# Designing a nanobody against a DUF3168 domain-containing protein

The target, a DUF3168 domain-containing protein from Burkholderiales: MTVEDSIFAALKTLVADRVYRDVAPQTVTALPRITFQQVGGAPVNFVDAATLPDKKNARFQVNVWAADRDSAAALSRSVEDTLRAYTALQTTVLDEPTAVFEQDTRLYGTRQDFSFWF

The starting nanobody, numbered sequentially along its chain: QVQLQESGGGLVQAGGSLRLSCAASGRLVDLNILGWYRQAPGKERELVATILSSGSIYYADSVRGRFTIARDNAKNTVYLQMNSLNPEDTAVYYCNALRFSPTTFDAYDYWGQGTQVTVSS

Modelled complex:
Amino acid sequence: MTVEDSIFAALKTLVADRVYRDVAPQTVTALPRITFQQVGGAPVNFVDAATLPDKKNARFQVNVWAADRDSAAALSRSVEDTLRAYTALQTTVLDEPTAVFEQDTRLYGTRQDFSFWF
Amino acid sequence: QVQLQESGGGLVQAGGSLRLSCAASGRLVDLNILGWYRQAPGKERELVATILSSGSIYYADSVRGRFTIARDNAKNTVYLQMNSLNPEDTAVYYCNALRFSPTTFDAYDYWGQGTQVTVSS
């Protein structure tokens, strides 16, 4: 099981399974939906290069997309609370949600970064 | 294993109200996300409302202001109060729960059998 599988499992109930890596398929127009992508992480390096770390860190950007601002904000709050409740991920919230608006589709969104250990 | 059983559906005239109940066989406090979905004939199942263990609530745009989700942990029951019903609310309504394992990466998804709500004009 990958960290991405865990993020999907955590968030799918919030958006009727409309959770996608990077970008939703072009055929998906239904809202709300969530996209997420890895944007980094803190690598763990041991002096002995043959020693593997027990866990890895990953930083993810999670994007919420909805038809209006109030829905995007409410869903963003639910995303944060859900990821905090999934204790196996050891979630750290890295920032407050940033409001975004997609001009071409006129979708209201939020962007928020999280750190996970897995 | 958690079992979910919906009740309270039925036929109601437009403008009316119904209250749906979802009884859980386990403790509601052990469930991280509780929610209601609905599915109309020929349509995909859609989210109606969720309530998290934290108390956070989300409503679909189509029901905001008309529907209220609530939980009663003592009775192990989740409610959906539906007011100002219109014919487009006609659907089978499903109770849903998600539980995270406290110690592993497992997540458990539970669904009820559904209850029919029919709103006549």
């Amino acid at each position: 099981m990958t960290v991405e599988d865990s993020i999907f499992a955590a968030l799918k109930t919030l958006v009727a399974d409309r959770v996608y890596r990077d970008v939703a398929p072009q055929t998906v127009t239904a809202l709300p939906r969530i996209t997420f992508q890895q944007v980094g992480g803190a690598p763990v390096n041991f002096v002995d290069a043959a020693t593997l770390p027990d866990k890895k860190n990953a930083r993810f950007q999670v994007n919420v997309w909805a038809a209006d601002r109030d829905s995007a904000a409410a869903l963003s709050r639910s995303v944060e609370d859900t990821l905090r409740a999934y204790t196996a991920l050891q979630t750290t919230v890295l920032d407050e949600p940033t409001a975004v608006f997609e001009q071409d589709t006129r979708l209201y969104g939020t962007r928020q970064d999280f750190s996970f250990w897995f | 294993q958690v079992q979910l059983q919906e009740s309270g559906g039925g036929l109601v005239q437009a403008g009316g109200s119904l209250r749906l109940s979802c009884a859980a066989s386990g403790r509601l406090v052990d469930l991280n996300i509780l929610g209601w979905y609905r599915q109309a004939p020929g349509k995909e199942r859609e989210l109606v409302a969720t309530i998290l263990s934290s108390g956070s609530i989300y409503y679909a745009d189509s029901v905001r202001g008309r529907f209220t989700i609530a939980r009663d942990n003592a009775k192990n029951t989740v409610y959906l109060q539906m007011n100002s019903l219109n014919p487009e609310d006609t659907a089978v309504y499903y109770c849903n729960a998600l539980r995270f394992s406290p110690t592993t990466f497992d997540a458990y998804d539970y669904w009820g059998q559904g209850t029919q709500v029919t709103v006549s004009s």

All structures and outcomes here are a model's predictions, unverified by measurement.

Round 1. Q: The nanobody's Ile33, in CDR1, rests against the target's Thr82. What does I33S do?

A: The variant ranks far worse than the starting design, which is kept, and the model cannot place it reliably. Serine is small and polar, so it probably gives up the nonpolar contact that isoleucine makes with this target helix.

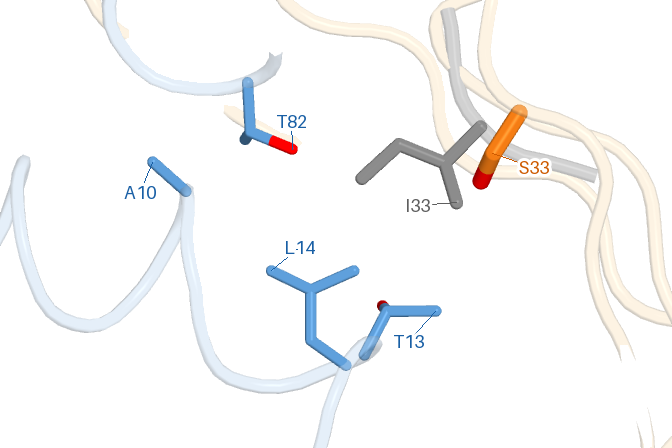
I33S near the target's Ala10, Thr13, Leu14 and Thr82, with the old side chain gray, the new one orange and target residues blue. Throughout, dashed lines are the polar contacts of just the one model drawn; only those that persist from model to model count as bonds in the text.

Round 2. Q: In CDR2, Leu52 lies against the target's Ser78, Asp81 and Thr82, and Tyr58 against its Ser71, Ala74 and Leu75. Asp106 in CDR3 grazes the target's Tyr86. How does L52S/Y58W/D106E fare?

A: It comes out far behind in the prediction, with no dependable binding arrangement. Serine may leave a gap against the helix and tryptophan may crowd it, but the three replacements cannot be judged separately.

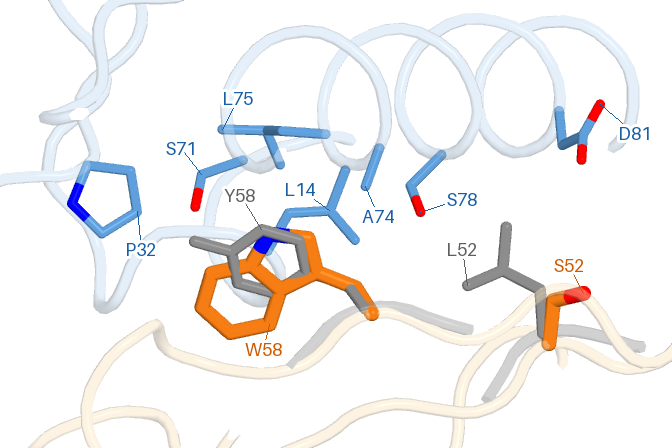
L52S and Y58W beside the target's Ser71, Ala74, Leu75, Ser78 and Asp81.

Round 3. Q: Between Leu52 and Tyr58, the nanobody's Ser56 hydrogen-bonds to the target's Asp81 on the same helix. What follows from L52V/S56G/Y58D?

A: This set is predicted to destabilize the complex severely, leaving its geometry uncertain. Glycine has no hydroxyl to offer Asp81, valine has less reach than leucine, and aspartate puts a charge beside nonpolar Ala74 and Leu75. Any of these could contribute.

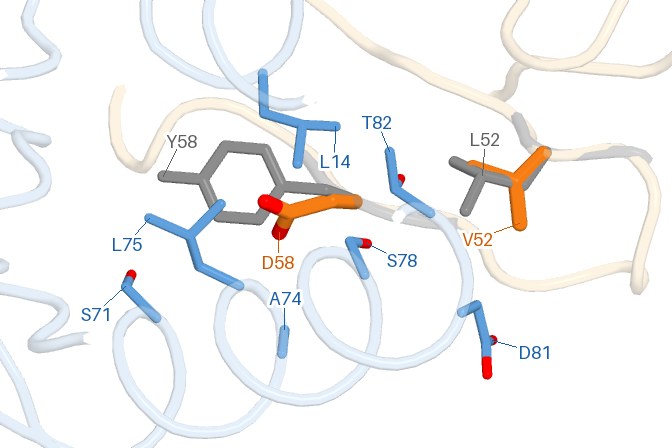
L52V and Y58D with the target's Ala74, Leu75, Ser78, Asp81 and Thr82.

Round 4. Q: L52N/Y58Q puts amides at the two CDR2 positions that cover the target helix from Ser71 to Thr82. How does it compare?

A: It ranks far worse, and no convincing complex emerges, so the starting design stays. Burying polar amides without good partners is costly, which may be the reason. All three variants lacking Tyr58 have lost, though each also changes position 52.

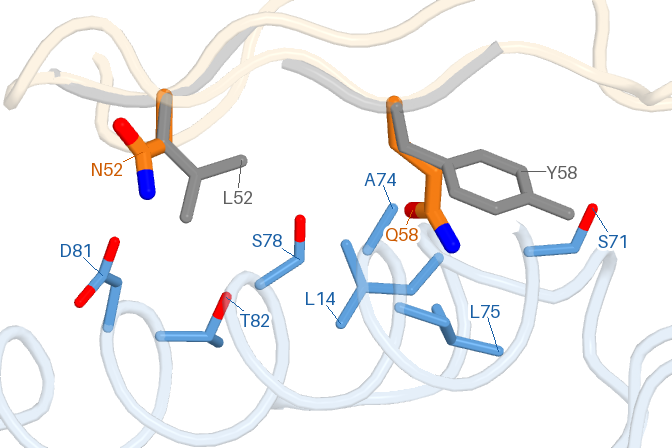
L52N and Y58Q along the target's Ser71, Ala74, Leu75, Ser78 and Asp81.

Round 5. Q: In CDR3, Thr104 only brushes the target's Tyr86 and Ala88, while Asp109 forms a salt bridge with its Lys12. What is the effect of T104S/D109E?

A: The pair comes out ahead in the prediction and is carried forward. Ser104 remains peripheral and Glu109 keeps the salt bridge. Elsewhere, Tyr58 gains contact with the target's Pro32, while Pro102 loses a backbone hydrogen bond to the target's Thr87. Glutamate's extra length may reach the lysine more comfortably, but the contacts do not clearly explain the gain.

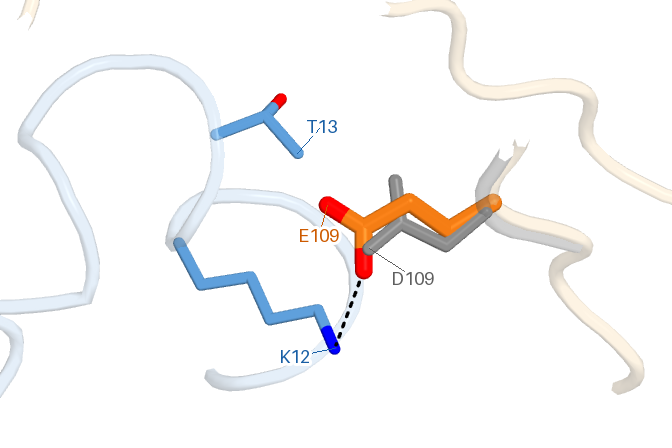
D109E beside the target's Lys12 and Thr13.

Round 6. Q: Leu52 covers the target's Ser78, Asp81 and Thr82, and Ser56 hydrogen-bonds to that same Asp81. Where does L52T/S56Y rank?

A: Far worse than the best design so far, with no trustworthy placement on the target. Tyrosine probably cannot put its hydroxyl where serine's sits, although the smaller threonine could also matter.

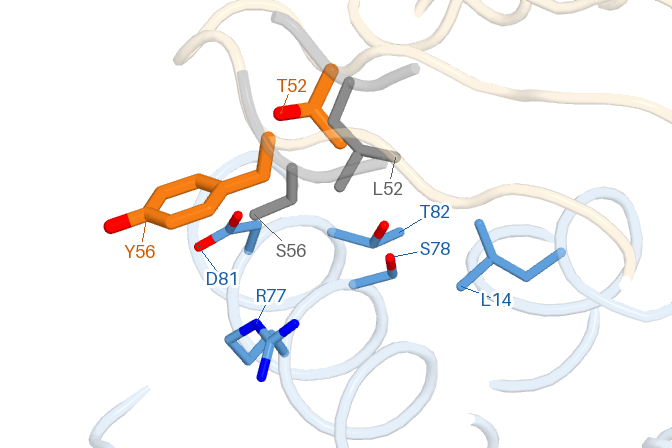
L52T and S56Y near the target's Arg77, Ser78, Asp81 and Thr82.

Round 7. Q: Ser54 and Ser56 in CDR2 both hydrogen-bond to the target's Asp81, and Ser54 also sits snugly against it. What happens with S54K/S56Y?

A: The change is expected to reduce affinity sharply, and the model finds no reliable fit. Lysine could complement the aspartate's charge, but this tight turn seems to need short hydrogen-bond donors, and both are removed at once.

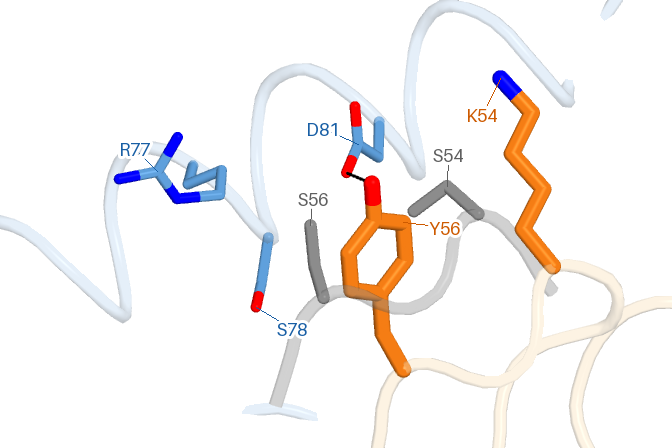
S54K and S56Y around the target's Arg77, Ser78 and Asp81.

Round 8. Q: Phe105 in CDR3 nestles against the target's Ala88, Leu89 and Phe118, and its backbone hydrogen-bonds to the target's Tyr86. How does F105L do?

A: It ranks worse and is dropped. Leucine keeps those contacts and adds a backbone bond to the target's Ser6, but other contacts shift. Among the changes, the nanobody's Leu47 meets the target's Leu14 while Ile33 leaves it, and framework Tyr37 loses its bond to the backbone of the target's Ala16. That rearrangement may outweigh the local gain.

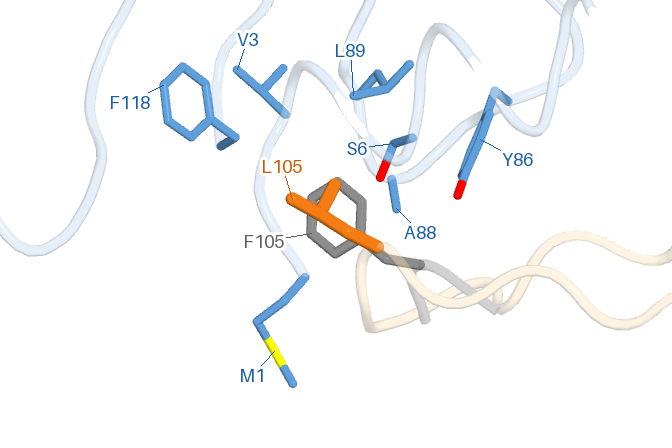
F105L among the target's Ser6, Tyr86, Ala88, Leu89 and Phe118.

Round 9. Q: Phe100 in CDR3 spans the target's Ala10, Thr82, Ala85 and Tyr86, where two helices meet. What does F100L bring?

A: It is predicted to stabilize the complex greatly and joins the best design so far. Leucine keeps only the Ala10 and Tyr86 contacts, and Leu52 also loses touch with the target's Thr82. However, the nanobody's Ala107 now reaches the target's Ala9. A smaller hydrophobic side chain may let CDR3 settle closer, even though this brings Glu109 near the target's like-charged Asp17.

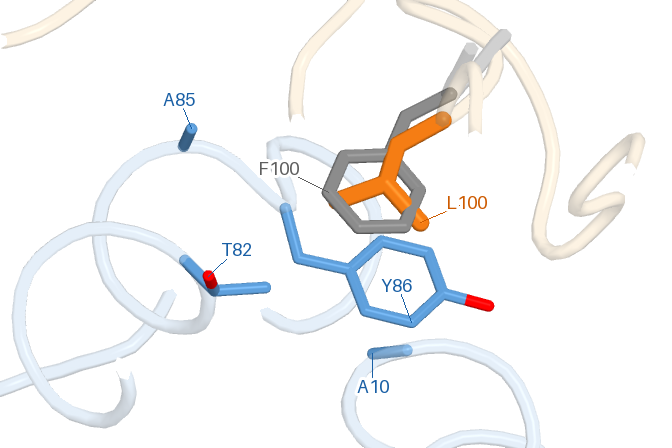
F100L with the target's Ala10, Thr82, Ala85 and Tyr86.

Round 10. Q: In CDR3, Leu98 lies on the target's Ala10 and Thr13, and Phe105 on its Ala88, Leu89 and Phe118. How does L98W/F105W fare?

A: The double replacement falls far behind in the prediction, and its position on the target is unresolved. One or both tryptophans are probably too bulky for these sites.

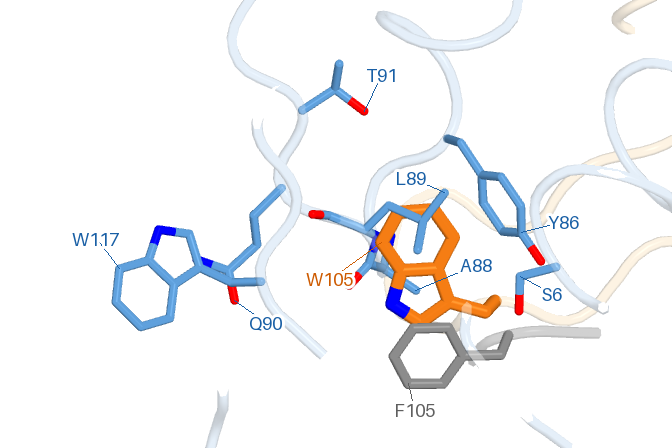
F105W near the target's Ser6, Tyr86, Ala88, Leu89 and Trp117.

Round 11. Q: Leu52 now touches the target's Ser78 and Asp81, Ile57 in CDR2 skims its Ala74 and Ser78, and Phe105 still meets its Ala88, Leu89 and Phe118. What results from L52T/I57T/F105L?

A: The trio is expected to enhance affinity, and all three are carried forward. Thr52 keeps leucine's contacts and adds a hydrogen bond to Asp81, while Thr57 stays marginal. Leu105 trades contact with Phe118 for packing against the target's Tyr86. The nanobody's Thr50 and Ser56 gain contact with the target's Leu14 and Arg77, respectively, and Pro102 regains its bond to Thr87. The added bond to Asp81 is a plausible contributor, though no replacement is isolated. Since F105L alone lost in round 8, its effect either depends on context or is outweighed here. The result also casts suspicion on Tyr56 in round 6.

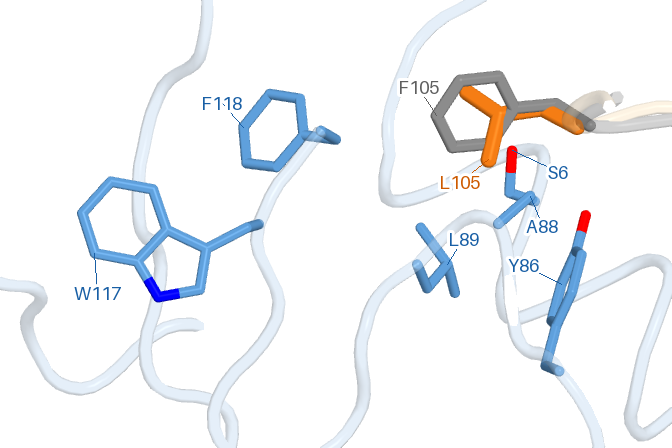
F105L beside the target's Tyr86, Ala88, Leu89 and Phe118.

Round 12. Q: Thr50 in CDR2 presses against the target's Leu14. What does T50I do?

A: It ranks far worse, with no credible docking geometry, and Thr50 stays. Isoleucine would seem to suit a leucine neighbor, but the space may be too tight, or threonine's hydroxyl may help support the loop.

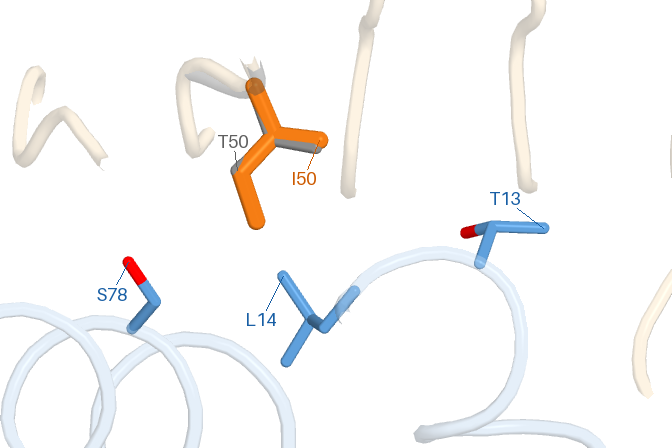
T50I near the target's Thr13, Leu14 and Ser78.

Round 13. Q: Leu34 in CDR1 makes no lasting target contact, Thr52 touches the target's Ser78 and bonds to its Asp81, and Leu98 covers its Ala10 and Thr13. How does L34V/T52L/L98N compare?

A: It comes out far behind in the prediction. Val34 stays off the target, and Leu52 keeps the packing but loses the hydrogen bond. Asn98 exchanges packing for hydrogen bonds to the target's Thr13 and Ala9 backbone, while several contacts gained in round 11 disappear. Earlier designs tolerate Leu52, so lost nonpolar cover at 98 is a reasonable suspect, though Val34 could also alter the nanobody's core.

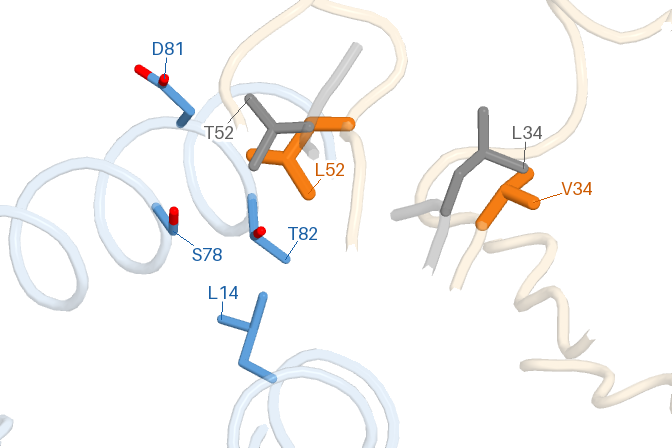
T52L and L34V, with the target's Leu14, Ser78, Asp81 and Thr82.

Round 14. Q: Ile33 in CDR1 now bridges the target's Leu14 and Thr82, one on each helix. What is the effect of I33T?

A: The replacement is predicted to destabilize the complex strongly, and the model settles on no clear arrangement. Threonine keeps isoleucine's branching but is shorter and more polar. Together with round 1, this suggests the site needs hydrophobic bulk.

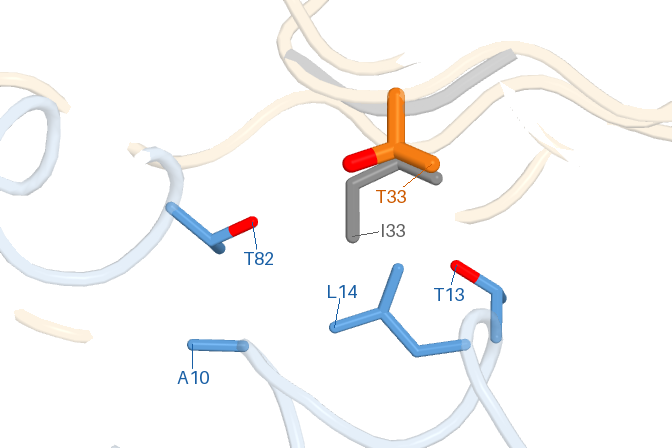
I33T among the target's Ala10, Thr13, Leu14 and Thr82.

Round 15. Q: In CDR3, Asn96 grazes the target's Thr13, and Leu100 contacts its Ala10 and Tyr86. Glu109 lies along the target's Lys12 and Thr13, forming a salt bridge with the lysine. What follows from N96R/L100G/E109Y?

A: Predicted affinity drops steeply, and the binding geometry is uncertain. Glycine removes the hydrophobic side chain at 100, tyrosine cannot form the salt bridge, and arginine adds bulk and positive charge. Their shares of the loss are unknown.

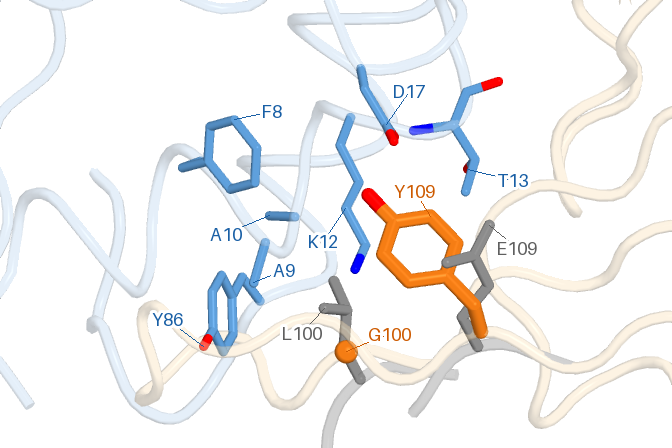
L100G and E109Y near the target's Ala10, Lys12, Thr13, Asp17 and Tyr86.

Round 16. Q: Ile33 contacts the target's Leu14 and Thr82, Ser54 its Asp81, and Leu98 its Ala10 and Thr13. Where does I33Q/S54L/L98F rank?

A: It ranks far worse and cannot be placed with any certainty. Glutamine brings polarity to a site that seems to prefer a hydrophobe, leucine sets a greasy group beside an acid, and phenylalanine may crowd the helix. Each is a possible cause.

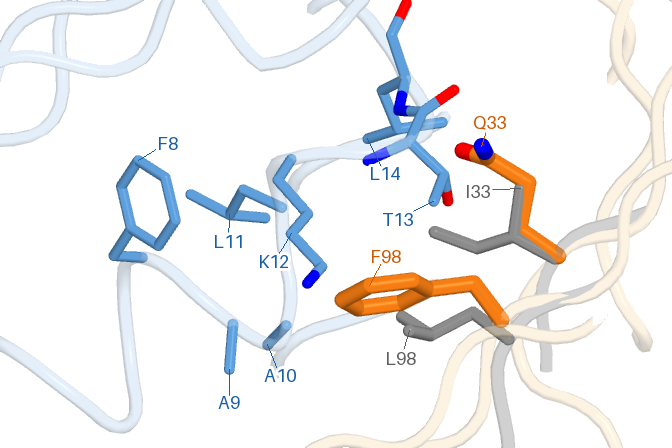
I33Q and L98F along the target's Ala10, Thr13 and Leu14.

Round 17. Q: Ser54 in CDR2 sits against the target's Asp81, and Leu100 in CDR3 against its Ala10 and Tyr86. How does S54N/L100S fare?

A: The pair trails far behind in the prediction, without a well-defined complex. Serine probably leaves the nonpolar site at 100 underfilled, as glycine may have in round 15, though the larger asparagine could also contribute.

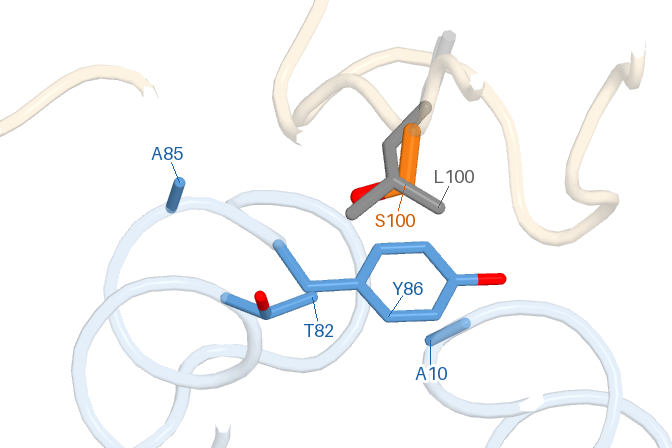
L100S with the target's Ala10, Thr82, Ala85 and Tyr86.

The best design overall is the one from round 11, carrying L52T/I57T/F100L/T104S/F105L/D109E. It ranks far better than the start, and its interface is predicted with confidence.

Its sequence: QVQLQESGGGLVQAGGSLRLSCAASGRLVDLNILGWYRQAPGKERELVATITSSGSTYYADSVRGRFTIARDNAKNTVYLQMNSLNPEDTAVYYCNALRLSPTSLDAYEYWGQGTQVTVSS

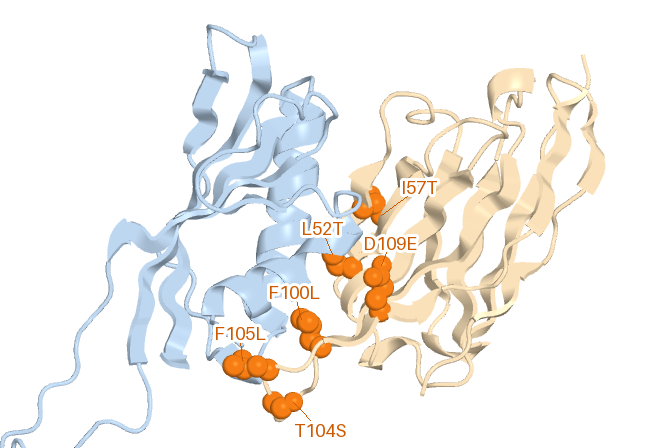
The final complex, with the target pale blue, the nanobody pale orange and side chains that differ from the start as orange spheres.

The predictions favor medium-sized hydrophobic side chains against the target's helices: Ile33 on Leu14 and Thr82, Leu98 on Ala10 and Thr13, and Leu100 on Ala10 and Tyr86. Single replacements support Ile33, Leu100 and, beside the target's Leu14, Thr50. The nanobody's position 105 accepts leucine or phenylalanine against the target's Ala88 and Leu89, depending on context.

Around the target's Asp81, the model prefers the small hydroxyl residues Thr52, Ser54 and Ser56. It also favors keeping Tyr58 over the target's Ala74 and Leu75, and an acid at 109 facing its Lys12. The nanobody's framework adds hydrogen bonds that are never tested directly, from Tyr37 to the backbone of the target's Thr13 and Ala16, and from Asp61 and Arg64 to its Ser71.

The predictions argue most clearly against small polar residues at the nanobody's position 33 and isoleucine at 50. Combined replacements also caution against larger side chains at 54 and 56, aromatic or polar ones at 98, glycine or serine at 100, and tryptophan at 58 or 105.